# A nanobody against fruit fly acylphosphatase

Acylphosphatase is a small enzyme that hydrolyses acyl phosphates, and the version targeted here comes from the fruit fly subfamily Drosophilinae. The binding site runs along an exposed β-strand and the helix beside it, with hydrophobic side chains between them and charged ones along the strand.

Target sequence: MGIPDIRQLVTLDFEVYGHVQGLNLTKDTRDRCTKAGITGWVKNSKAGTIVGKMQGPKEEVEKMVTWLSSEGSPGCQIDRCELRNQGNLSRLDYKDFAIRF

The binder is a nanobody of 125 residues, with this starting sequence: QVQLVESGGGLVQAGGSLRLSCAASGSTSSINAMGWYRQAPGKQRELVAAITTYDYTIYADSVKGRFTISRGNAKNTVYLQMNSLSVEDTAVYYCAALASPVVILTKSEKDYNYWGQGTQVTVSS

The predicted pose of the binder on its target:
């Protein structure tokens, strides 16, 4: 609790497959990431997936990956989550978490 | 080709703990996720837990908080620490590996390319 937030920052790109569009997943992802101090973006893809980039404290990004991979927003049926460009960061590249179109 | 060898199964009393190990050998360079499935008699095989090479994880709801998947220092080894075991955890436990050009975290058993022969876990009351 009294520990300063010096946690390792991480980055990844994600793509979520399944029945995942039209169910507020992009909105819920933005809201959860914003609360968690995660920056980046998310959008609906033409392929019917949800795609995006997350950057933030390692533990918070891990929680988001688990949620996107198994649960998602109410009504979502998650088949799988593909992760790309995973790595460590010394600083965040984004100031907020935004929905893109 | 990839070979997966499970170990650590056995008989344990309810409330006890057990640790399963799985070692991968062969052409392992494209393995990006490993996991554990289980199959109880008369039931379909189900995911227990999976972990990626970057340590991202998923768990079945029935084991969250009791089981922990982890990777060993030898990169092609995974462990399943099983605590607070109950009779409902009795099953054959299978190690599975996913070889793919991308890292995939999935509950779908059809995505896993390689499977071990299984190790029996029996929880007695």
């Amino acid at each position: 609790m009294g520990i300063p937030d010096i946690r390792q920052l991480v980055t990844l790109d994600f793509e979520v497959y399944g029945h995942v569009q039209g169910l507020n997943l992009t909105k819920d992802t933005r809201d959860r990431c914003t609360k968690a101090g995660i920056t980046g973006w998310v959008k609906n893809s033409k392929a019917g997936t949800i795609v995006g980039k997350m950057q933030g404290p390692k533990e918070e990004v891990e929680k988001m990956v688990t949620w996107l991979s198994s649960e998602g927003s109410p009504g979502c049926q998650i088949d799988r989550c593909e992760l790309r460009n995973q790595g460590n960061l010394s600083r965040l590249d984004y100031k907020d978490f935004a929905i893109r179109f | 080709q990839v070979q997966l060898v499970e170990s650590g199964g056995g008989l344990v009393q309810a409330g006890g703990s057990l640790r399963l190990s799985c070692a991968a050998s062969g052409s392992t360079s494209s393995i990006n996720a490993m996991g554990w499935y289980r199959q109880a008699p008369g039931k379909q095989r189900e995911l227990v837990a999976a972990i990626t090479t970057y340590d991202y994880t998923i768990y079945a709801d029935s084991v969250k908080g009791r089981f922990t998947i982890s990777r060993g220092n030898a990169k092609n080894t995974v462990y399943l620490q099983m605590n607070s075991l109950s009779v409902e955890d009795t099953a054959v436990y299978y190690c599975a590996a996913l070889a793919s050009p991308v890292v995939i975290l999935t509950k779908s058993e059809k995505d896993y390319n390689y499977w071990g022969q299984g190790t029996q876990v029996t929880v007695s009351s």

Numbering is sequential along each chain and follows no antibody scheme. Every structure and binding outcome here is computed, and none has been measured.

In the starting model, the nanobody's CDR3 loop lies along the target strand, with binder Val103 and Leu105 making backbone hydrogen bonds to target Leu83 and Cys81, respectively. From the CDR2 loop, Tyr56 and Thr57 meet the helix, while Tyr54 rests on target Gln86. Each candidate is made from the current lead, the best design so far, and compared with it.

## CDR3 along the target strand

The first candidate carries Ile104His in CDR3, where the isoleucine rests against target Arg80. What this replacement does to predicted binding is reduce it sharply. The variant has no reliably modelled position on the target, so its contacts cannot be read. Isoleucine favors an extended backbone and can cover the hydrocarbon stretch of an arginine, and a polar ring plausibly does both less well. The starting design remains the current lead.

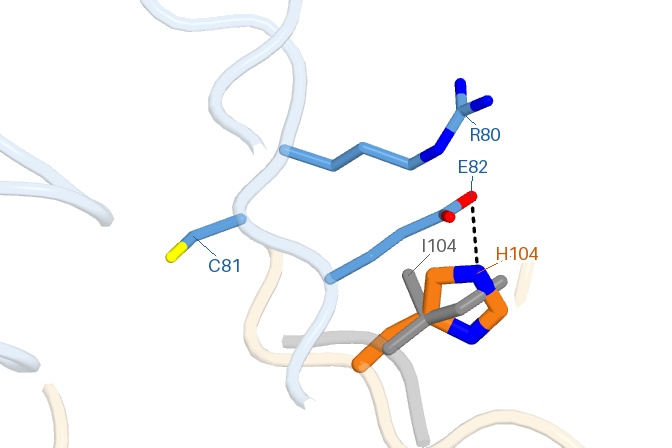
Ile104His beside target Arg80, Cys81 and Glu82, with the old side chain in gray, the new one in orange and target residues in blue. Each close-up shows one of several predicted models, with close polar atoms joined by dashes; a bond that most other predictions lack is treated as absent in the text.

Thr106Gly removes a binder side chain that lies against target Arg80, at a position that hydrogen-bonds to the backbone of target Asp79. The variant is predicted to bind the target far worse, and is dropped. Glycine only grazes those residues, and binder Val103 loses its contact with target Gln86. The missing hydrogen bond and a more flexible loop probably both contribute.

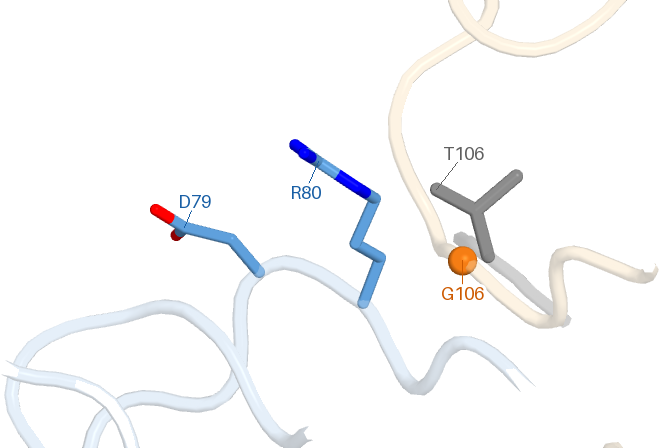
Thr106Gly with target Asp79 and Arg80.

Val102Leu and Lys107Ser come together in CDR3. The valine sits against target Glu82 and Arg84, and the lysine against Ser70 on the target helix. Computed binding after these replacements is much weaker, and neither is kept. No dependable arrangement of the complex emerges. Leucine may fit the strand poorly, or serine may be too short to reach the helix, but their effects cannot be separated.

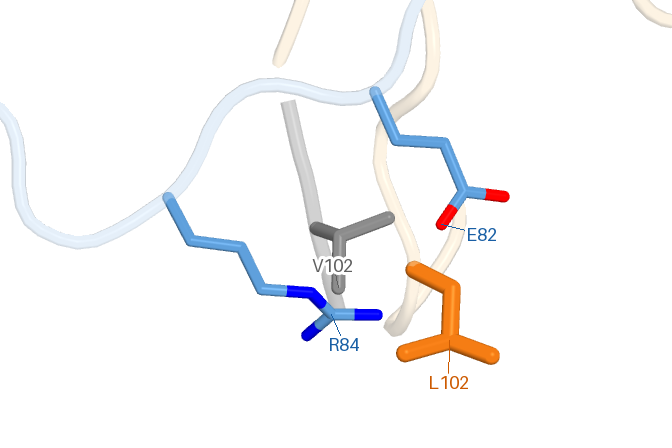
Val102Leu near target Glu82 and Arg84, with the variant laid onto the earlier design's pose.

## CDR2, CDR3 and the surface between helix and strand

Asp55Asn removes a negative charge from a CDR2 residue that only brushes target Glu62. With this replacement, the modelled complex holds together about as before. Asparagine is just as marginal a neighbor to the glutamate, which suggests that any repulsion from the aspartate matters little. The current lead keeps Asp55.

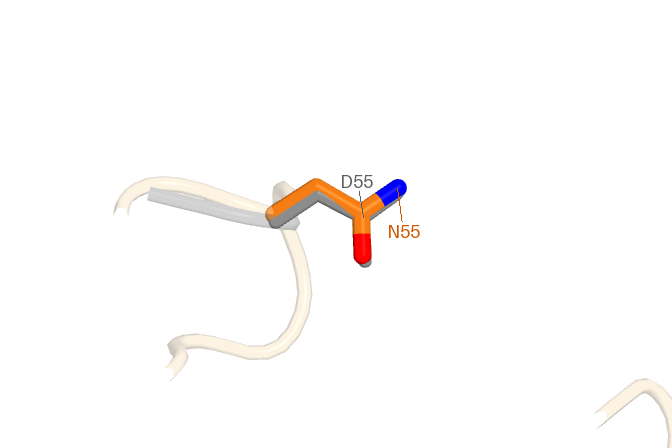
Asp55Asn, with no target residue close enough to be drawn.

Next door in CDR2, Tyr56Lys replaces a ring that nestles against target Leu12, Val61, Glu62, Val65 and Leu83. In simulations of the complex, the variant binds far less favorably than the current lead, and is set aside. It cannot be placed on the target with confidence. Although lysine could in principle pair with target Glu62, this patch is mostly hydrophobic, and a flexible, charged chain is probably a poor substitute for a broad ring.

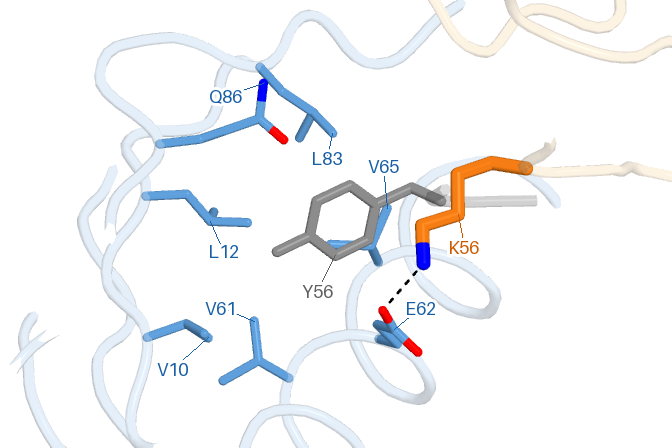
Tyr56Lys among target Leu12, Val61, Glu62, Val65 and Leu83.

Another candidate combines Val103Ile and Thr106Lys in CDR3. The valine pairs its backbone with target Leu83 and leans on that residue, while the threonine engages target Asp79 and Arg80. The predicted effect on binding is a large reduction, so the current lead stands. The model settles on no clear binding mode. Losing the threonine could be enough, given the glycine result, though the bulkier isoleucine may also crowd the strand.

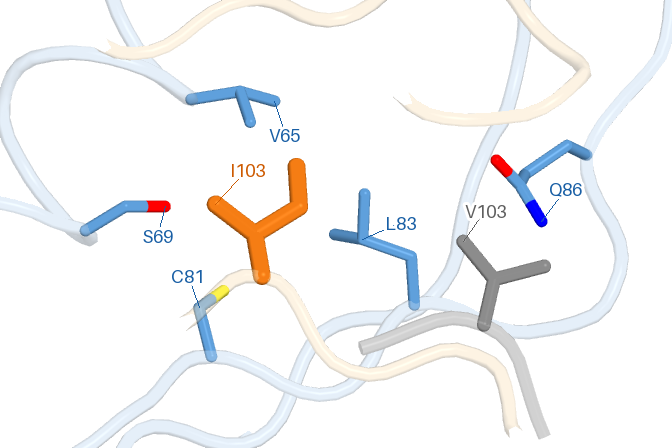
Val103Ile laid onto the earlier design's pose, with target Val65, Ser69, Cys81, Leu83 and Gln86.

Tyr56Val puts a small hydrophobic residue where the CDR2 ring covers the patch around target Leu12, Val65 and Leu83. This variant is expected to bind much worse, and is not carried forward. Again there is no trustworthy structure to inspect. Taken with the lysine result, this suggests that hydrophobic character alone is insufficient, and that the patch needs the reach and flat face of the ring.

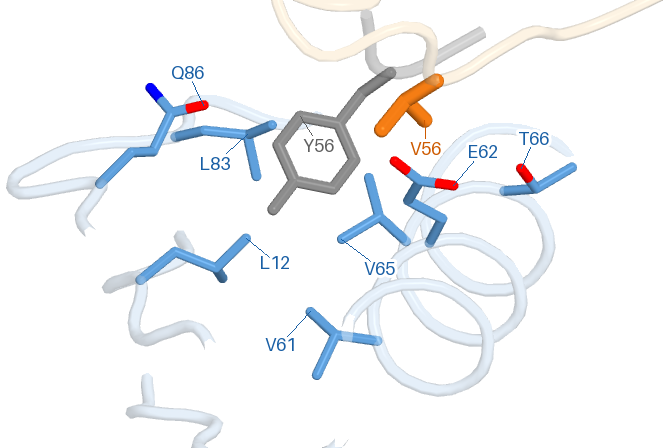
Tyr56Val with target Leu12, Val61, Glu62, Val65 and Leu83.

## CDR1 and the far end of CDR3

Ser108Lys changes a CDR3 residue that has no lasting contact with the target. Predicted binding after the replacement is stronger. The lysine lies against target Asp79 and forms a salt bridge with it, so the likely gain comes from a long, positive side chain reaching an acidic group that serine leaves unused. This candidate becomes the current lead.

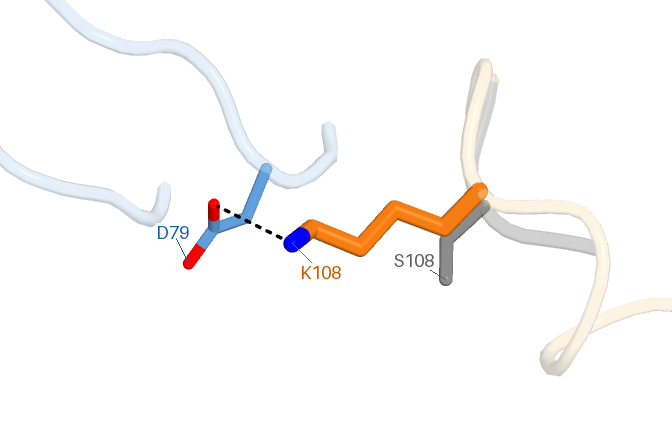
Ser108Lys with target Asp79.

Ser30Gly falls in CDR1, at a serine that does not steadily touch the target. Following this replacement, the computed complex stays about as stable as before. Glycine makes no steady contact either. Binder Lys107 gains a hydrogen bond to the backbone of target Ser70, but it brings no evident benefit, and the current lead keeps its serine.

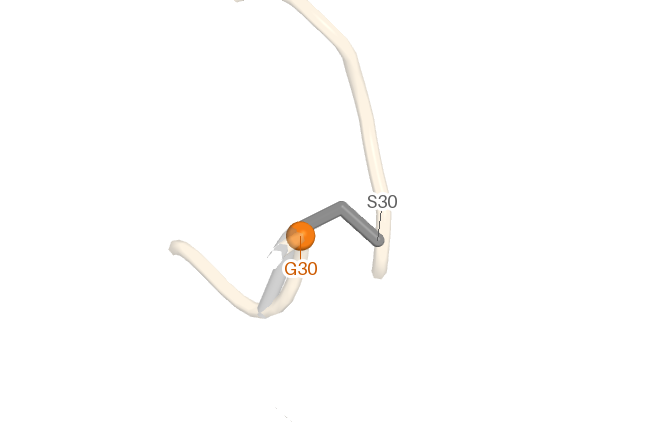
Ser30Gly, with no target residue near enough to show.

Asn32Lys in CDR1 is paired with Lys110Arg in CDR3, and neither original residue has a persistent partner on the target. In simulations, the variant binds far more favorably than the current lead, and both replacements are carried forward alongside Lys108.

Neither new side chain makes steady contact. The differences appear in CDR2, where Tyr54 now rests on target Leu12 and Leu83, and Tyr56 hydrogen-bonds to target Gln86. The nanobody may be seated more snugly, but the contacts do not explain how the replacements bring that about, or which is responsible.

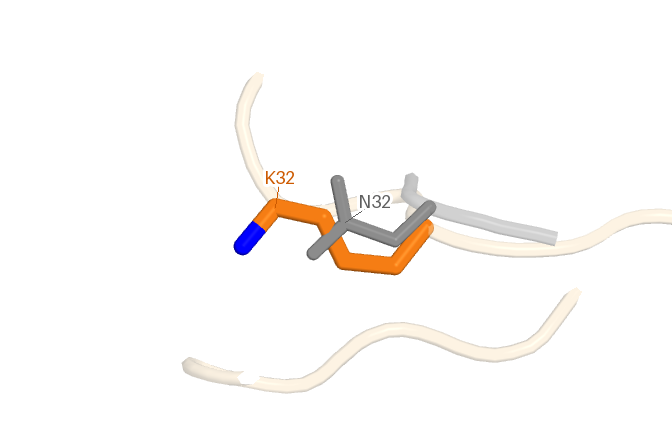
Asn32Lys, with no target residue within drawing distance.

## The middle of the interface

Tyr56Gly and Thr106Ile alter both contacting loops. The tyrosine covers the hydrophobic patch and bonds to target Gln86, while the threonine bonds to the backbone of target Asp79 and touches target Arg80. What the pair does to modelled binding is cut it severely, and both are discarded. No convincing bound arrangement appears. Glycine has no ring and isoleucine no hydroxyl, so either could be costly, as the single replacements at these positions suggest.

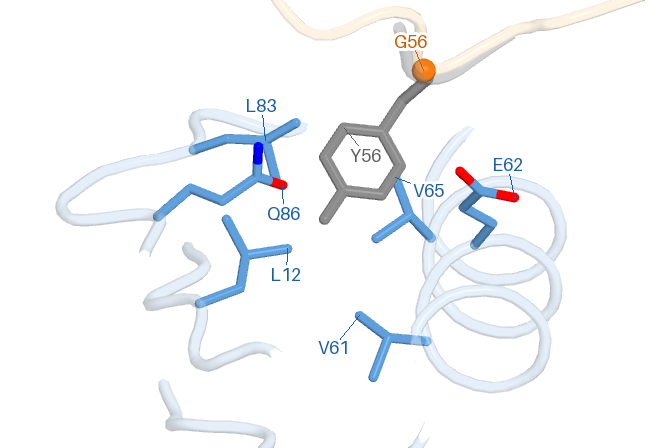
Tyr56Gly laid onto the earlier design's pose, with target Leu12, Val61, Glu62, Val65, Leu83 and Gln86.

Thr57Asn comes with Thr106Tyr. Binder Thr57 uses its backbone to hydrogen-bond to target Thr66, and binder Thr106 sits against target Asp79 and Arg80. The variant is predicted to bind far worse, leaving the current lead in place. Its position on the target is uncertain. A tyrosine may be too large for the threonine's close approach to the strand, although the asparagine could share the blame.

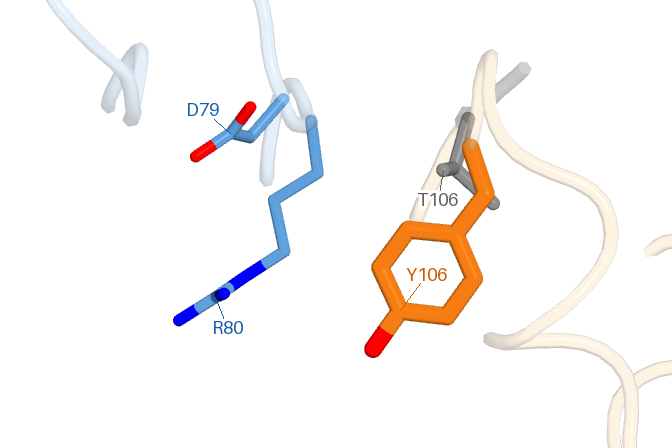
Thr106Tyr with target Asp79 and Arg80.

Val103Thr swaps a methyl group for a hydroxyl in the CDR3 residue that touches target Leu83 and pairs with its backbone. Computed binding after this replacement is weaker, so valine stays. Threonine keeps those contacts and adds a hydrogen bond to target Gln86. However, binder Tyr56 loses its own bond to that glutamine, and binder Tyr54 comes away from target Leu12 and Leu83. The hydroxyl seems to compete for a partner already in use, a reminder that a new hydrogen bond can cost more than it brings.

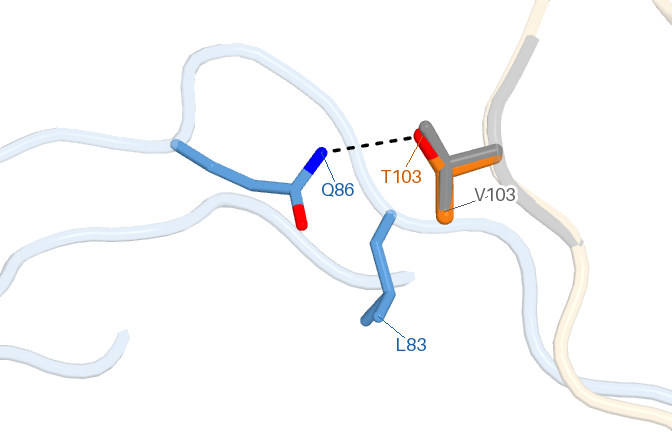
Val103Thr with target Leu83 and Gln86.

## Around target Arg80, and the periphery

Asp111Phe replaces a CDR3 aspartate that only skims target Asp79 and Arg80. Owing to this replacement, the modelled complex strengthens, and the candidate becomes the current lead. The phenylalanine lies against both target residues. Binder Arg110 now forms the salt bridge with target Asp79, while binder Lys108 gives it up. The ring probably adds useful packing, and removing a negative charge near the target's aspartate may help too.

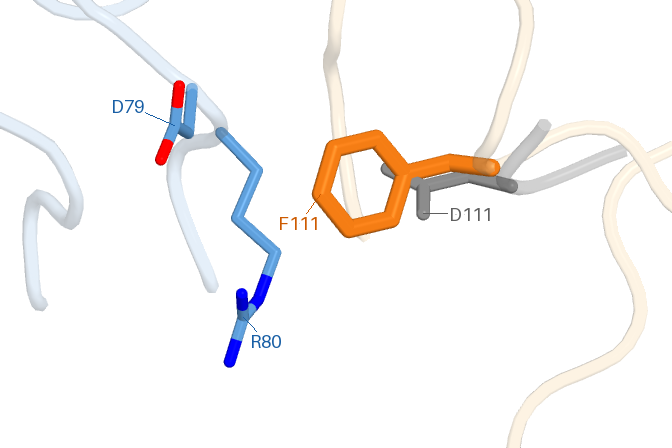
Asp111Phe with target Asp79 and Arg80.

Ser30Gly in CDR1 returns, this time with Ala99Asp in CDR3. Neither original residue is in regular contact with the target. In simulations, this variant binds about as favorably as the current lead, and is not adopted. The new residues also lack steady contacts, which probably explains why even an added charge makes so little difference.

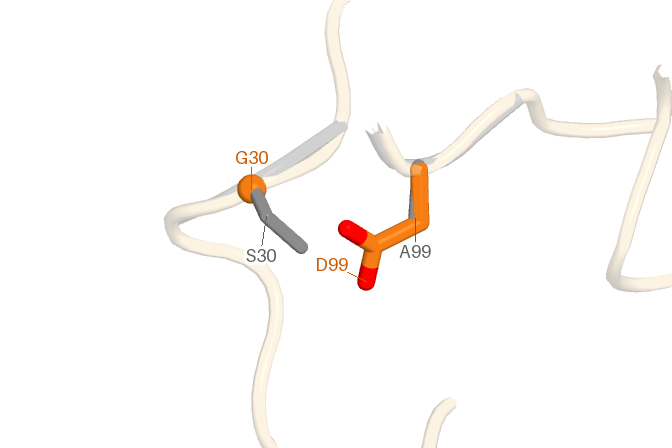
Ser30Gly and Ala99Asp, with no target residue close enough to appear.

Ile104Tyr changes the CDR3 isoleucine, which by now rests on both Arg80 and Glu82 of the target. Its predicted effect is to reduce binding, and isoleucine is retained. Tyrosine touches the same residues, but binder Tyr54 loses contact with target Leu12. As with histidine, a ring may suit this stretch less well than a compact, branched side chain, here perhaps shifting the nanobody enough to disturb CDR2.

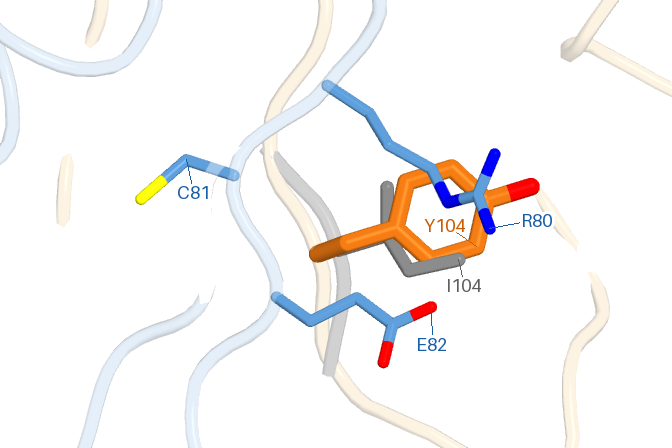
Ile104Tyr with target Arg80, Cys81 and Glu82.

## The whole interface

The best design overall carries Asn32Lys, Ser108Lys, Lys110Arg and Asp111Phe. It is predicted to bind far better than the starting nanobody, and its interface is modelled with confidence.

Final sequence: QVQLVESGGGLVQAGGSLRLSCAASGSTSSIKAMGWYRQAPGKQRELVAAITTYDYTIYADSVKGRFTISRGNAKNTVYLQMNSLSVEDTAVYYCAALASPVVILTKKERFYNYWGQGTQVTVSS

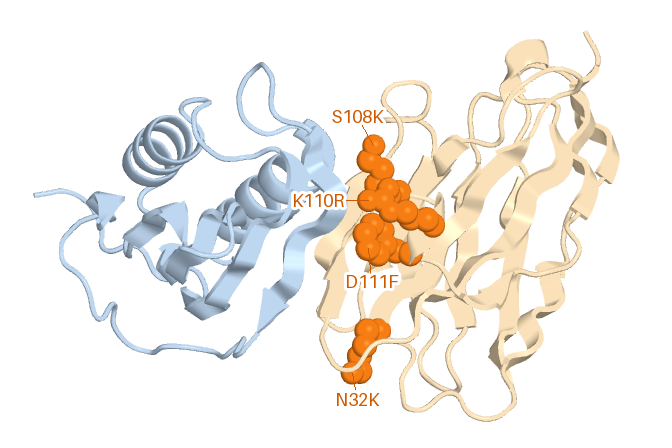
The final complex, with the target in pale blue, the binder in pale orange and the side chains that differ from the start as orange spheres.

The predictions favor a binder that pairs its CDR3 backbone with the target strand through Val103 and Leu105. Compact, β-branched side chains suit this stretch: nonpolar valine at 103, isoleucine at 104 over target Arg80 and Glu82, and threonine at 106 to bond with the backbone of target Asp79. In CDR2, they favor tyrosine at 56 on the hydrophobic patch, with Tyr54 alongside and Thr57 and Ile58 meeting target Thr66.

Around target Asp79 and Arg80, the models reward a long, positive side chain at binder position 108 and an aromatic ring at 111. Binder Lys32 and Arg110 are favored as a pair, with their separate contributions unknown. The replacements tried at binder positions 30, 55 and 99 make little predicted difference.

The changes to avoid in the binder, on these predictions, are a small or charged residue at 56, a hydroxyl at 103, a ring at 104, loss of the threonine at 106, and the combination of Val102Leu with Lys107Ser.